# A nanobody against an RNA-binding S4 domain protein

The target is an RNA-binding S4 domain-containing protein from Hyphomicrobiales: MPGTPPPPAGAEPARQRLDKWLWFTRVVKTRSLAARLVTEGHVRVNSVRVETASKAVKPGDVVTVALERHVRVLKVLAGGERRGPAPEAQTLYEDLAPRPSPSAGADAESDADEADG

The starting binder is a 122-residue nanobody: QVQLVETGGGLVQAGGSLRLSCAASGNIFSIVAMGWYRQAPGKQRELVAAILSNGKAVYADSVQGRFTISRDNAKNAVYLQMNSLTPEDTAVYFCNAQILLTGNPRDMEDYWGQGTQVTVSS

The site is a stretch of target strands and their flanking loops. One side is polar, with target H42, R44, N46, S47 and R49, and the other is greasier, with target V71, V73 and L96. The nanobody's CDR3 crosses the polar side and reaches the target's L67–H70 loop, CDR2 lies against target L96, and framework residues Y37 and W112 meet target S47.

Numbering is sequential along each chain, with no antibody scheme, and every mutation is in the binder. Each step starts from the parent, the best design so far. All structures and outcomes here are computed, and only experiments could confirm them.

## CDR3 on the polar side

Step 1 makes R106E and D110T, and versus the parent the pair is predicted to bind far worse. Binder R106 lies against target H42, L67 and E68 and hydrogen-bonds to the A66 backbone, while binder D110 forms a salt bridge with target R44. The variant has no reliable pose. A carboxylate near target E68 and the missing salt bridge are both plausible costs.

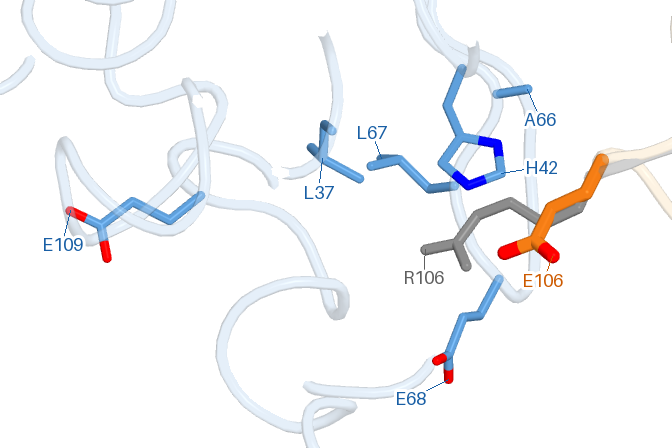
R106E beside target H42, A66, L67 and E68, with the old side chain gray, the new one orange and target residues blue. Dashes in these pictures mark polar contacts in a single prediction; the description keeps to bonds found in a majority of the models.

Step 2 pairs Q98E with R106Y, which, as I read the prediction, is about neutral for binding. Binder E98 keeps the glutamine's hydrogen bonds to target S47 and T64. The tyrosine gives up the backbone hydrogen bond but covers target H42, A66, L67 and E68, suggesting that a ring can stand in for arginine's long, flat-ended side chain.

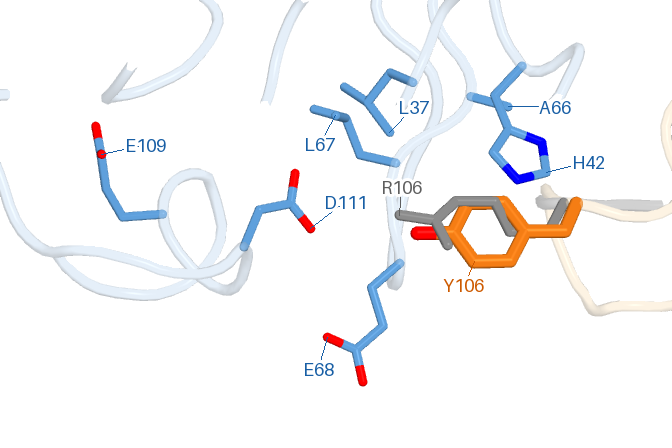
R106Y with target H42, A66, L67 and E68.

## CDR1, CDR2 and the target's strands

With V32E and N54L in step 3, the modelled hold on the target loosens sharply. Binder V32 only grazes target V71 and V73, and binder N54 hydrogen-bonds to the backbone of target L96. No dependable pose emerges, but leucine's side chain cannot make that bond, and glutamate would bring a charge to a nonpolar patch.

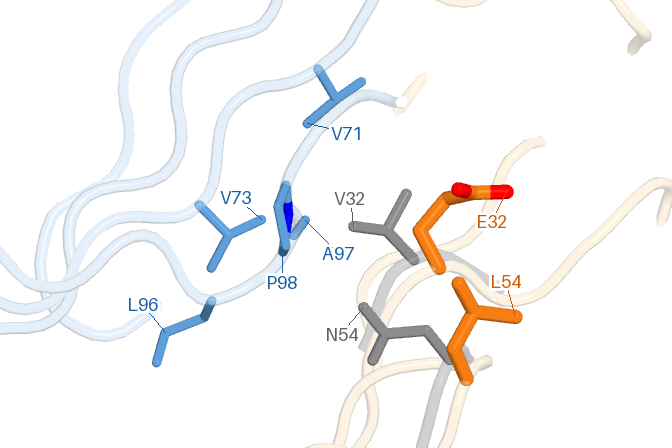
N54L and V32E laid onto the parent's pose, near target V71, V73, L96 and A97.

Given Q98M and D110Q in step 4, the expected binding is greatly diminished. Methionine gives up the amide that bonds to target S47 and T64, and glutamine removes the charge that pairs with target R44. The variant cannot be placed with confidence, so I cannot divide the blame.

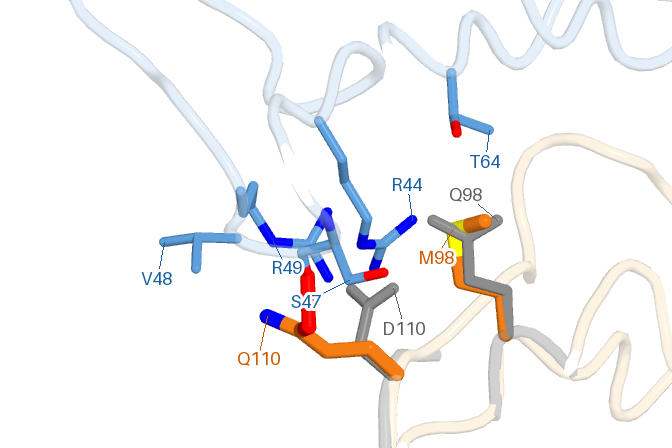
Q98M and D110Q with target R44, S47, R49 and T64.

Step 5, L52I with Y59S, has essentially no predicted effect. Binder I52 still rests on target V73 and L96, though it no longer reaches A97, and binder S59 loses only the tyrosine's faint touch on target K75. Those outer contacts appear dispensable, but the parent stays as it is.

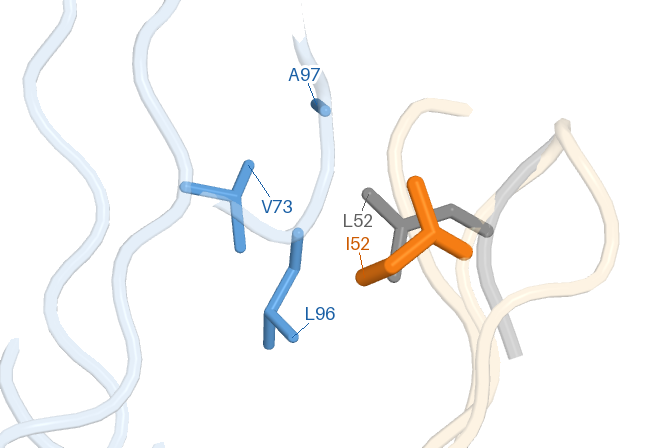
L52I against target V73, L96 and A97.

Step 6 brings V32M and V58Q, a large predicted regression from the parent. The methionine settles on target V71, but binder position 58 leaves target K75 and L96 and only skims N46, G60 and V62. Binder W112 also loses target S47. I suspect that trading nonpolar packing for a loosely held amide costs more than the methionine returns.

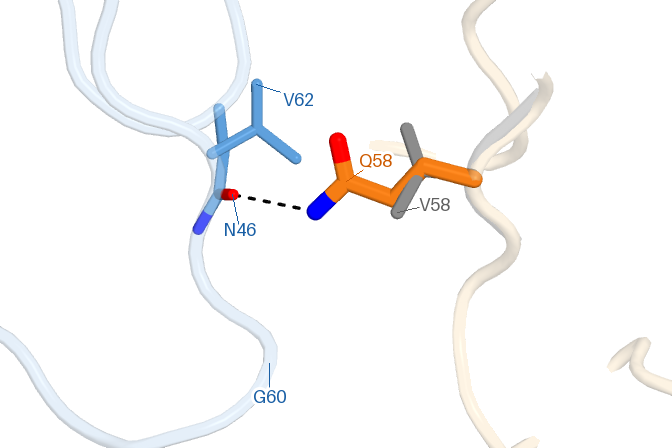
V58Q near target N46, G60 and V62, with the old binder laid onto the new pose.

## Around target R44, T64 and L96

Step 7 makes K56R and Q98L, and compared with the parent it is predicted to bind better. Binder R56 keeps lysine's salt bridge to target E94 and its contact with L96. Binder L98 trades hydrogen bonds to target S47 and T64 for packing against R44 and T64. Elsewhere, binder R106 shifts its packing from target E68 to A66, binder Y37 loses its hydrogen bond to target S47, and binder D110 stops packing against target R44.

Leucine may suit the methylenes of that arginine and the methyl of the threonine, although neither mutation is tested alone. Both are carried forward.

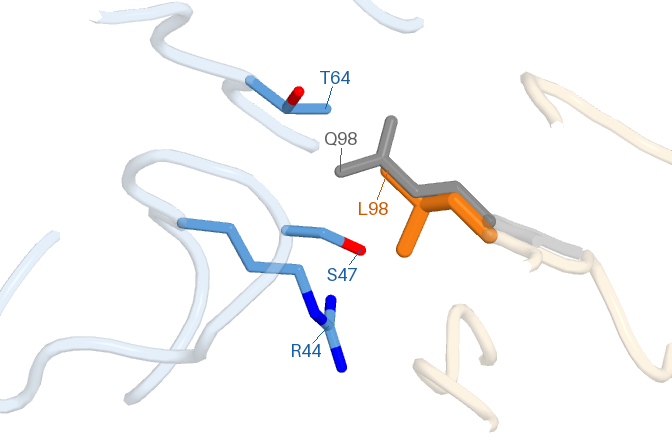
Q98L among target R44, S47 and T64.

Step 8 tries L98R and R106Y, which I read as a heavy loss in predicted binding. The nanobody adopts a different pose, with its R98 at target A78 and T91 and its Y106 at target R15 and K58. Since the tyrosine is tolerated in step 2, suspicion falls on the new arginine, which in the old pose would sit beside positively charged target R44.

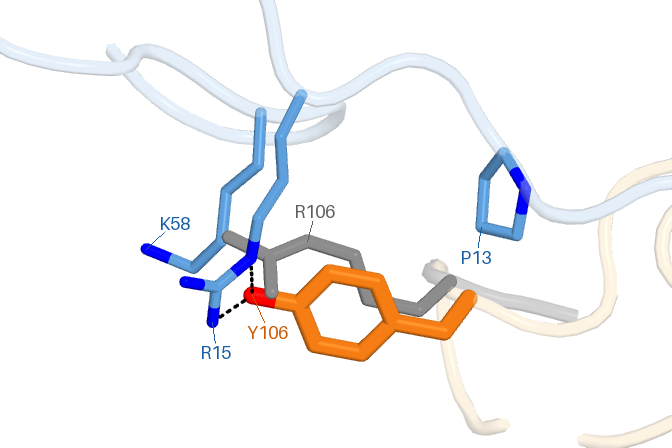
R106Y near target P13, R15 and K58, with the old binder laid onto the new pose.

With R56S and R106N in step 9, the computed grip weakens greatly, and no trustworthy pose remains. In the parent, binder R56 reaches target E94 and L96, and binder R106 spans target H42, A66 and L67. Both replacements are shorter and may simply fail to cover those surfaces.

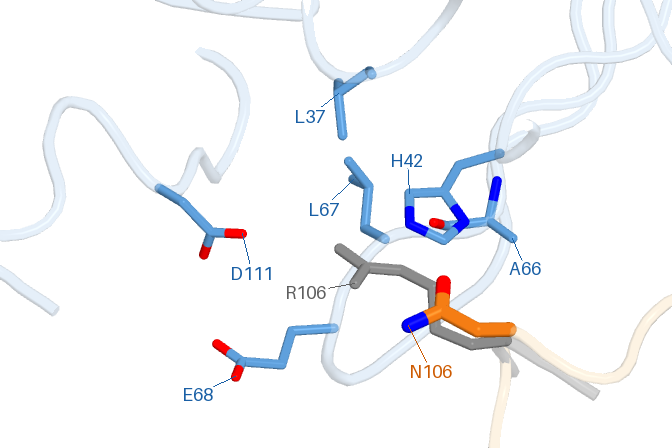
R106N laid onto the parent's pose, beside target H42, A66, L67 and E68.

Given L52F and L98R in step 10, binding is expected to be much poorer. The pose changes: binder position 52 leaves target V73, L96 and A97, position 98 leaves target R44 and T64, and both end up at target L77 and T91. A second displacement with arginine at 98 strengthens the case against it, though the bulkier phenylalanine may contribute.

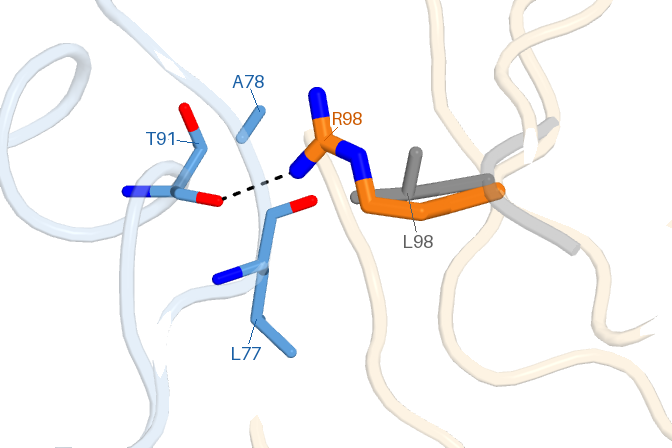
L98R near target L77, A78 and T91, with the old binder laid onto the new pose.

Step 11, A33I with R56T, is predicted to be favorable. Binder A33 has no consistent contact, whereas isoleucine just reaches target V62 and V73. Binder T56 stays on target L96 without the salt bridge to E94, so that bridge seems unnecessary. Packing against target R44 passes from binder M108 to D110. The isoleucine may help fill a nonpolar gap, but such light contacts do not fully explain the gain. Both mutations join L98 in the new parent.

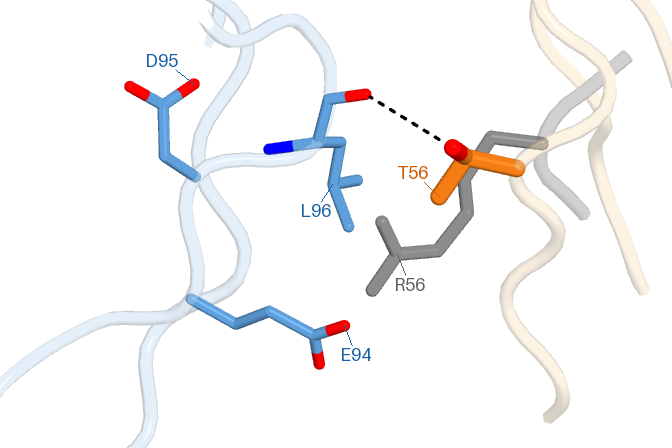
R56T beside target E94, D95 and L96.

## The target's L67–H70 loop and the surface around S47

Step 12 combines L98E and P105G, a steep step back in predicted binding. Binder E98 restores hydrogen bonds to target S47 and T64. The glycine exchanges proline's packing on target E68, R69 and H70 for backbone hydrogen bonds with L67 and E68. Other contacts form too, although binder E109 loses a salt bridge to target R44. The added bonds evidently do not compensate, perhaps because glycine makes CDR3 floppier and glutamate is costly to strip of water.

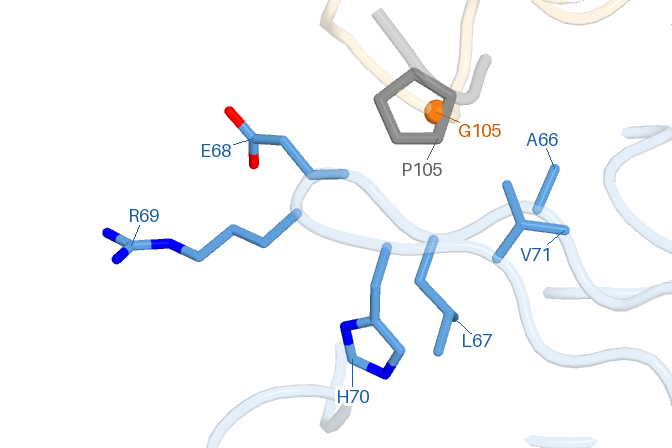
P105G beside target L67, E68, R69 and H70.

Step 13 makes I33K and L98I, and against the parent it is predicted to bind far worse. Binder K33 hydrogen-bonds to target S47 and leans on V62, while binder I98 touches the same residues as leucine. Binder E109 again loses its bridge to target R44. The contacts hardly account for so large a drop; a partly buried lysine charge or isoleucine's different branching could be responsible.

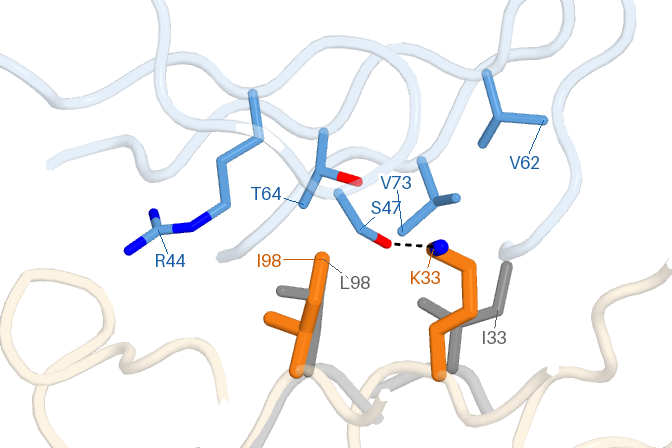
L98I and I33K with target R44, S47, V62, T64 and V73.

Step 14 introduces L98K and P105F, and to my eye the prediction is a major loss for binding. There is no credible pose to inspect. Lysine would put a positive charge where leucine meets target R44, and phenylalanine would replace the compact proline at target E68, R69 and H70 with a bulky ring on a freer backbone.

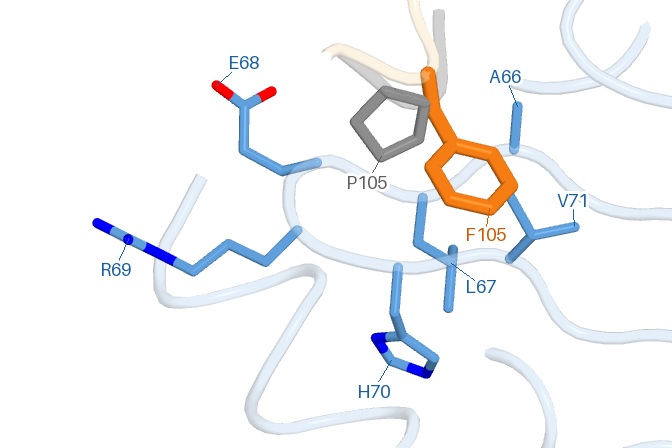
P105F laid onto the parent's pose, near target E68, R69 and H70.

With T56S and D110F in step 15, the predicted hold slackens severely and the pose becomes uncertain. Serine offers target L96 less surface than threonine does. Phenylalanine cannot replace the aspartate's salt bridge to target R44, and it may crowd a polar corner.

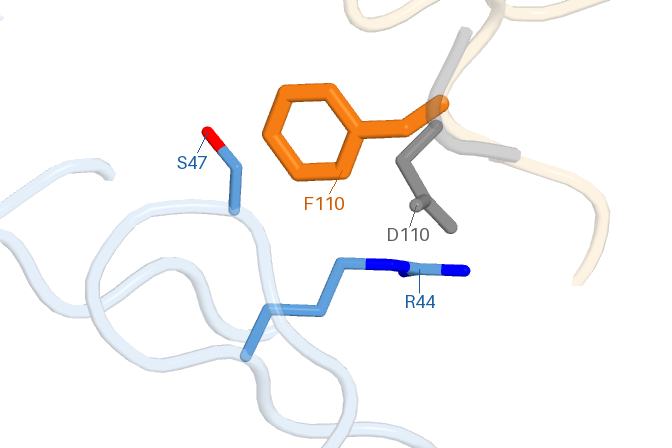
D110F beside target R44 and S47.

Given V32A and P105G in step 16, expected binding falls a long way, again without a convincing pose. Alanine trims a side chain that only brushes target V71 and V73, and glycine removes the ring resting on target E68, R69 and H70. The echo of step 12 points toward the proline, though binder V32 might also support the nanobody's own loops.

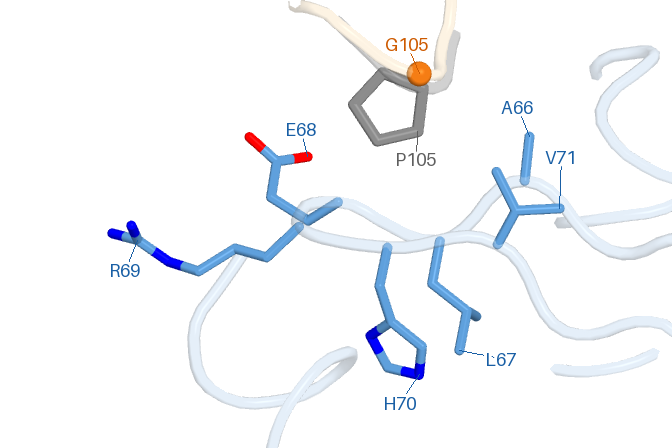
P105G laid onto the parent's pose, alongside target A66 through V71.

Step 17, P105I with E109D, is computed to be strongly unfavorable. Binder D109 keeps the salt bridges to target R44 and R49, and binder I105 contacts target A66, R69, H70 and V71 but drops E68. Around them, binder R106 loses its bond to the target A66 backbone, and binder L98 and D110 lose packing on target S47 and R44, respectively. I infer that CDR3 as a whole sits less well.

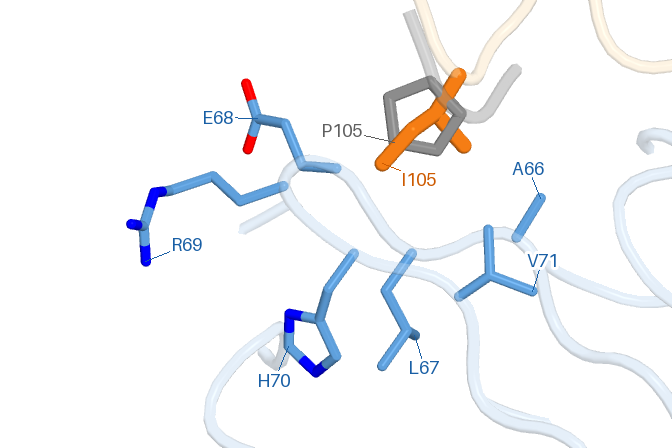
P105I with target A66, R69, H70 and V71.

Step 18 brings M108I and D110S, with little predicted change from the parent, which is kept. Binder I108 retains the backbone hydrogen bond to target R44 and the contact with V71, but loses T64 and A66. Binder S110 swaps the target R44 salt bridge for hydrogen bonds to S47, while binder Y37, L98 and W112 stop packing on that serine. The bridge thus appears replaceable when a small polar side chain finds another partner.

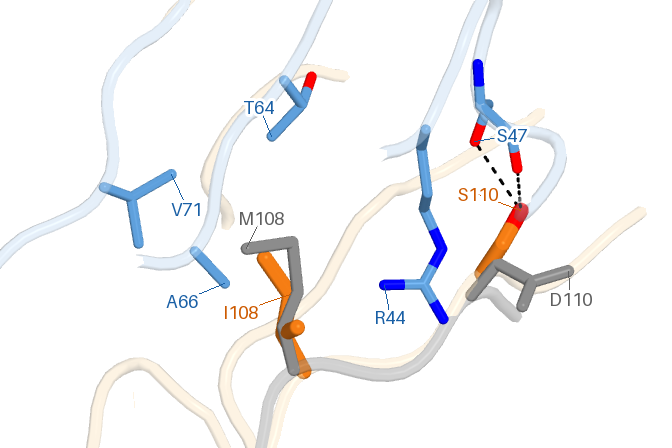
M108I and D110S with target R44, S47, T64, A66 and V71.

## The whole interface

The best design is the one from step 11. It differs from the start by A33I, K56T and Q98L, has a confidently modelled interface, and is predicted to bind far better than the starting nanobody.

Its sequence is: QVQLVETGGGLVQAGGSLRLSCAASGNIFSIVIMGWYRQAPGKQRELVAAILSNGTAVYADSVQGRFTISRDNAKNAVYLQMNSLTPEDTAVYFCNALILLTGNPRDMEDYWGQGTQVTVSS

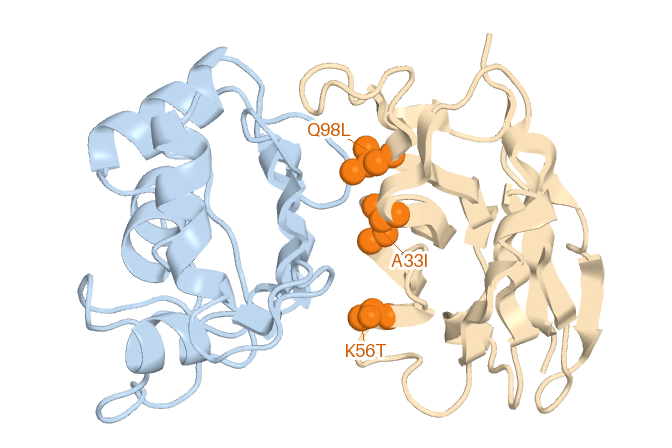
The final complex, with the target pale blue, the binder pale orange and the side chains changed by A33I, K56T and Q98L as orange spheres.

Because the mutations come in pairs, preferences at single positions are inferences. On the greasier side, the predictions favor modest nonpolar surfaces: binder L52 (or isoleucine), T56 and V58 around target L96, with binder N54 bonding to its backbone and binder I33 near target V62 and V73. At the center they favor leucine at binder 98, against target R44, S47 and T64, while binder Y37, N96 and W112 surround that serine.

Along the rest of CDR3, they favor proline at 105, a large side chain such as arginine or tyrosine at 106, and methionine or isoleucine at 108 with its backbone bonded to target R44. Binder E109 and D110 answer the positive charge of target R44 and R49, with serine a tolerated alternative at 110 alongside I108.

The predictions argue against positive charge at binder 33 or 98, replacing binder V32 or P105, shortening 106, cutting 56 back to serine, and putting threonine, glutamine or phenylalanine at 110. Overall, they favor well-fitted packing and a CDR3 that keeps its shape over simply adding hydrogen bonds.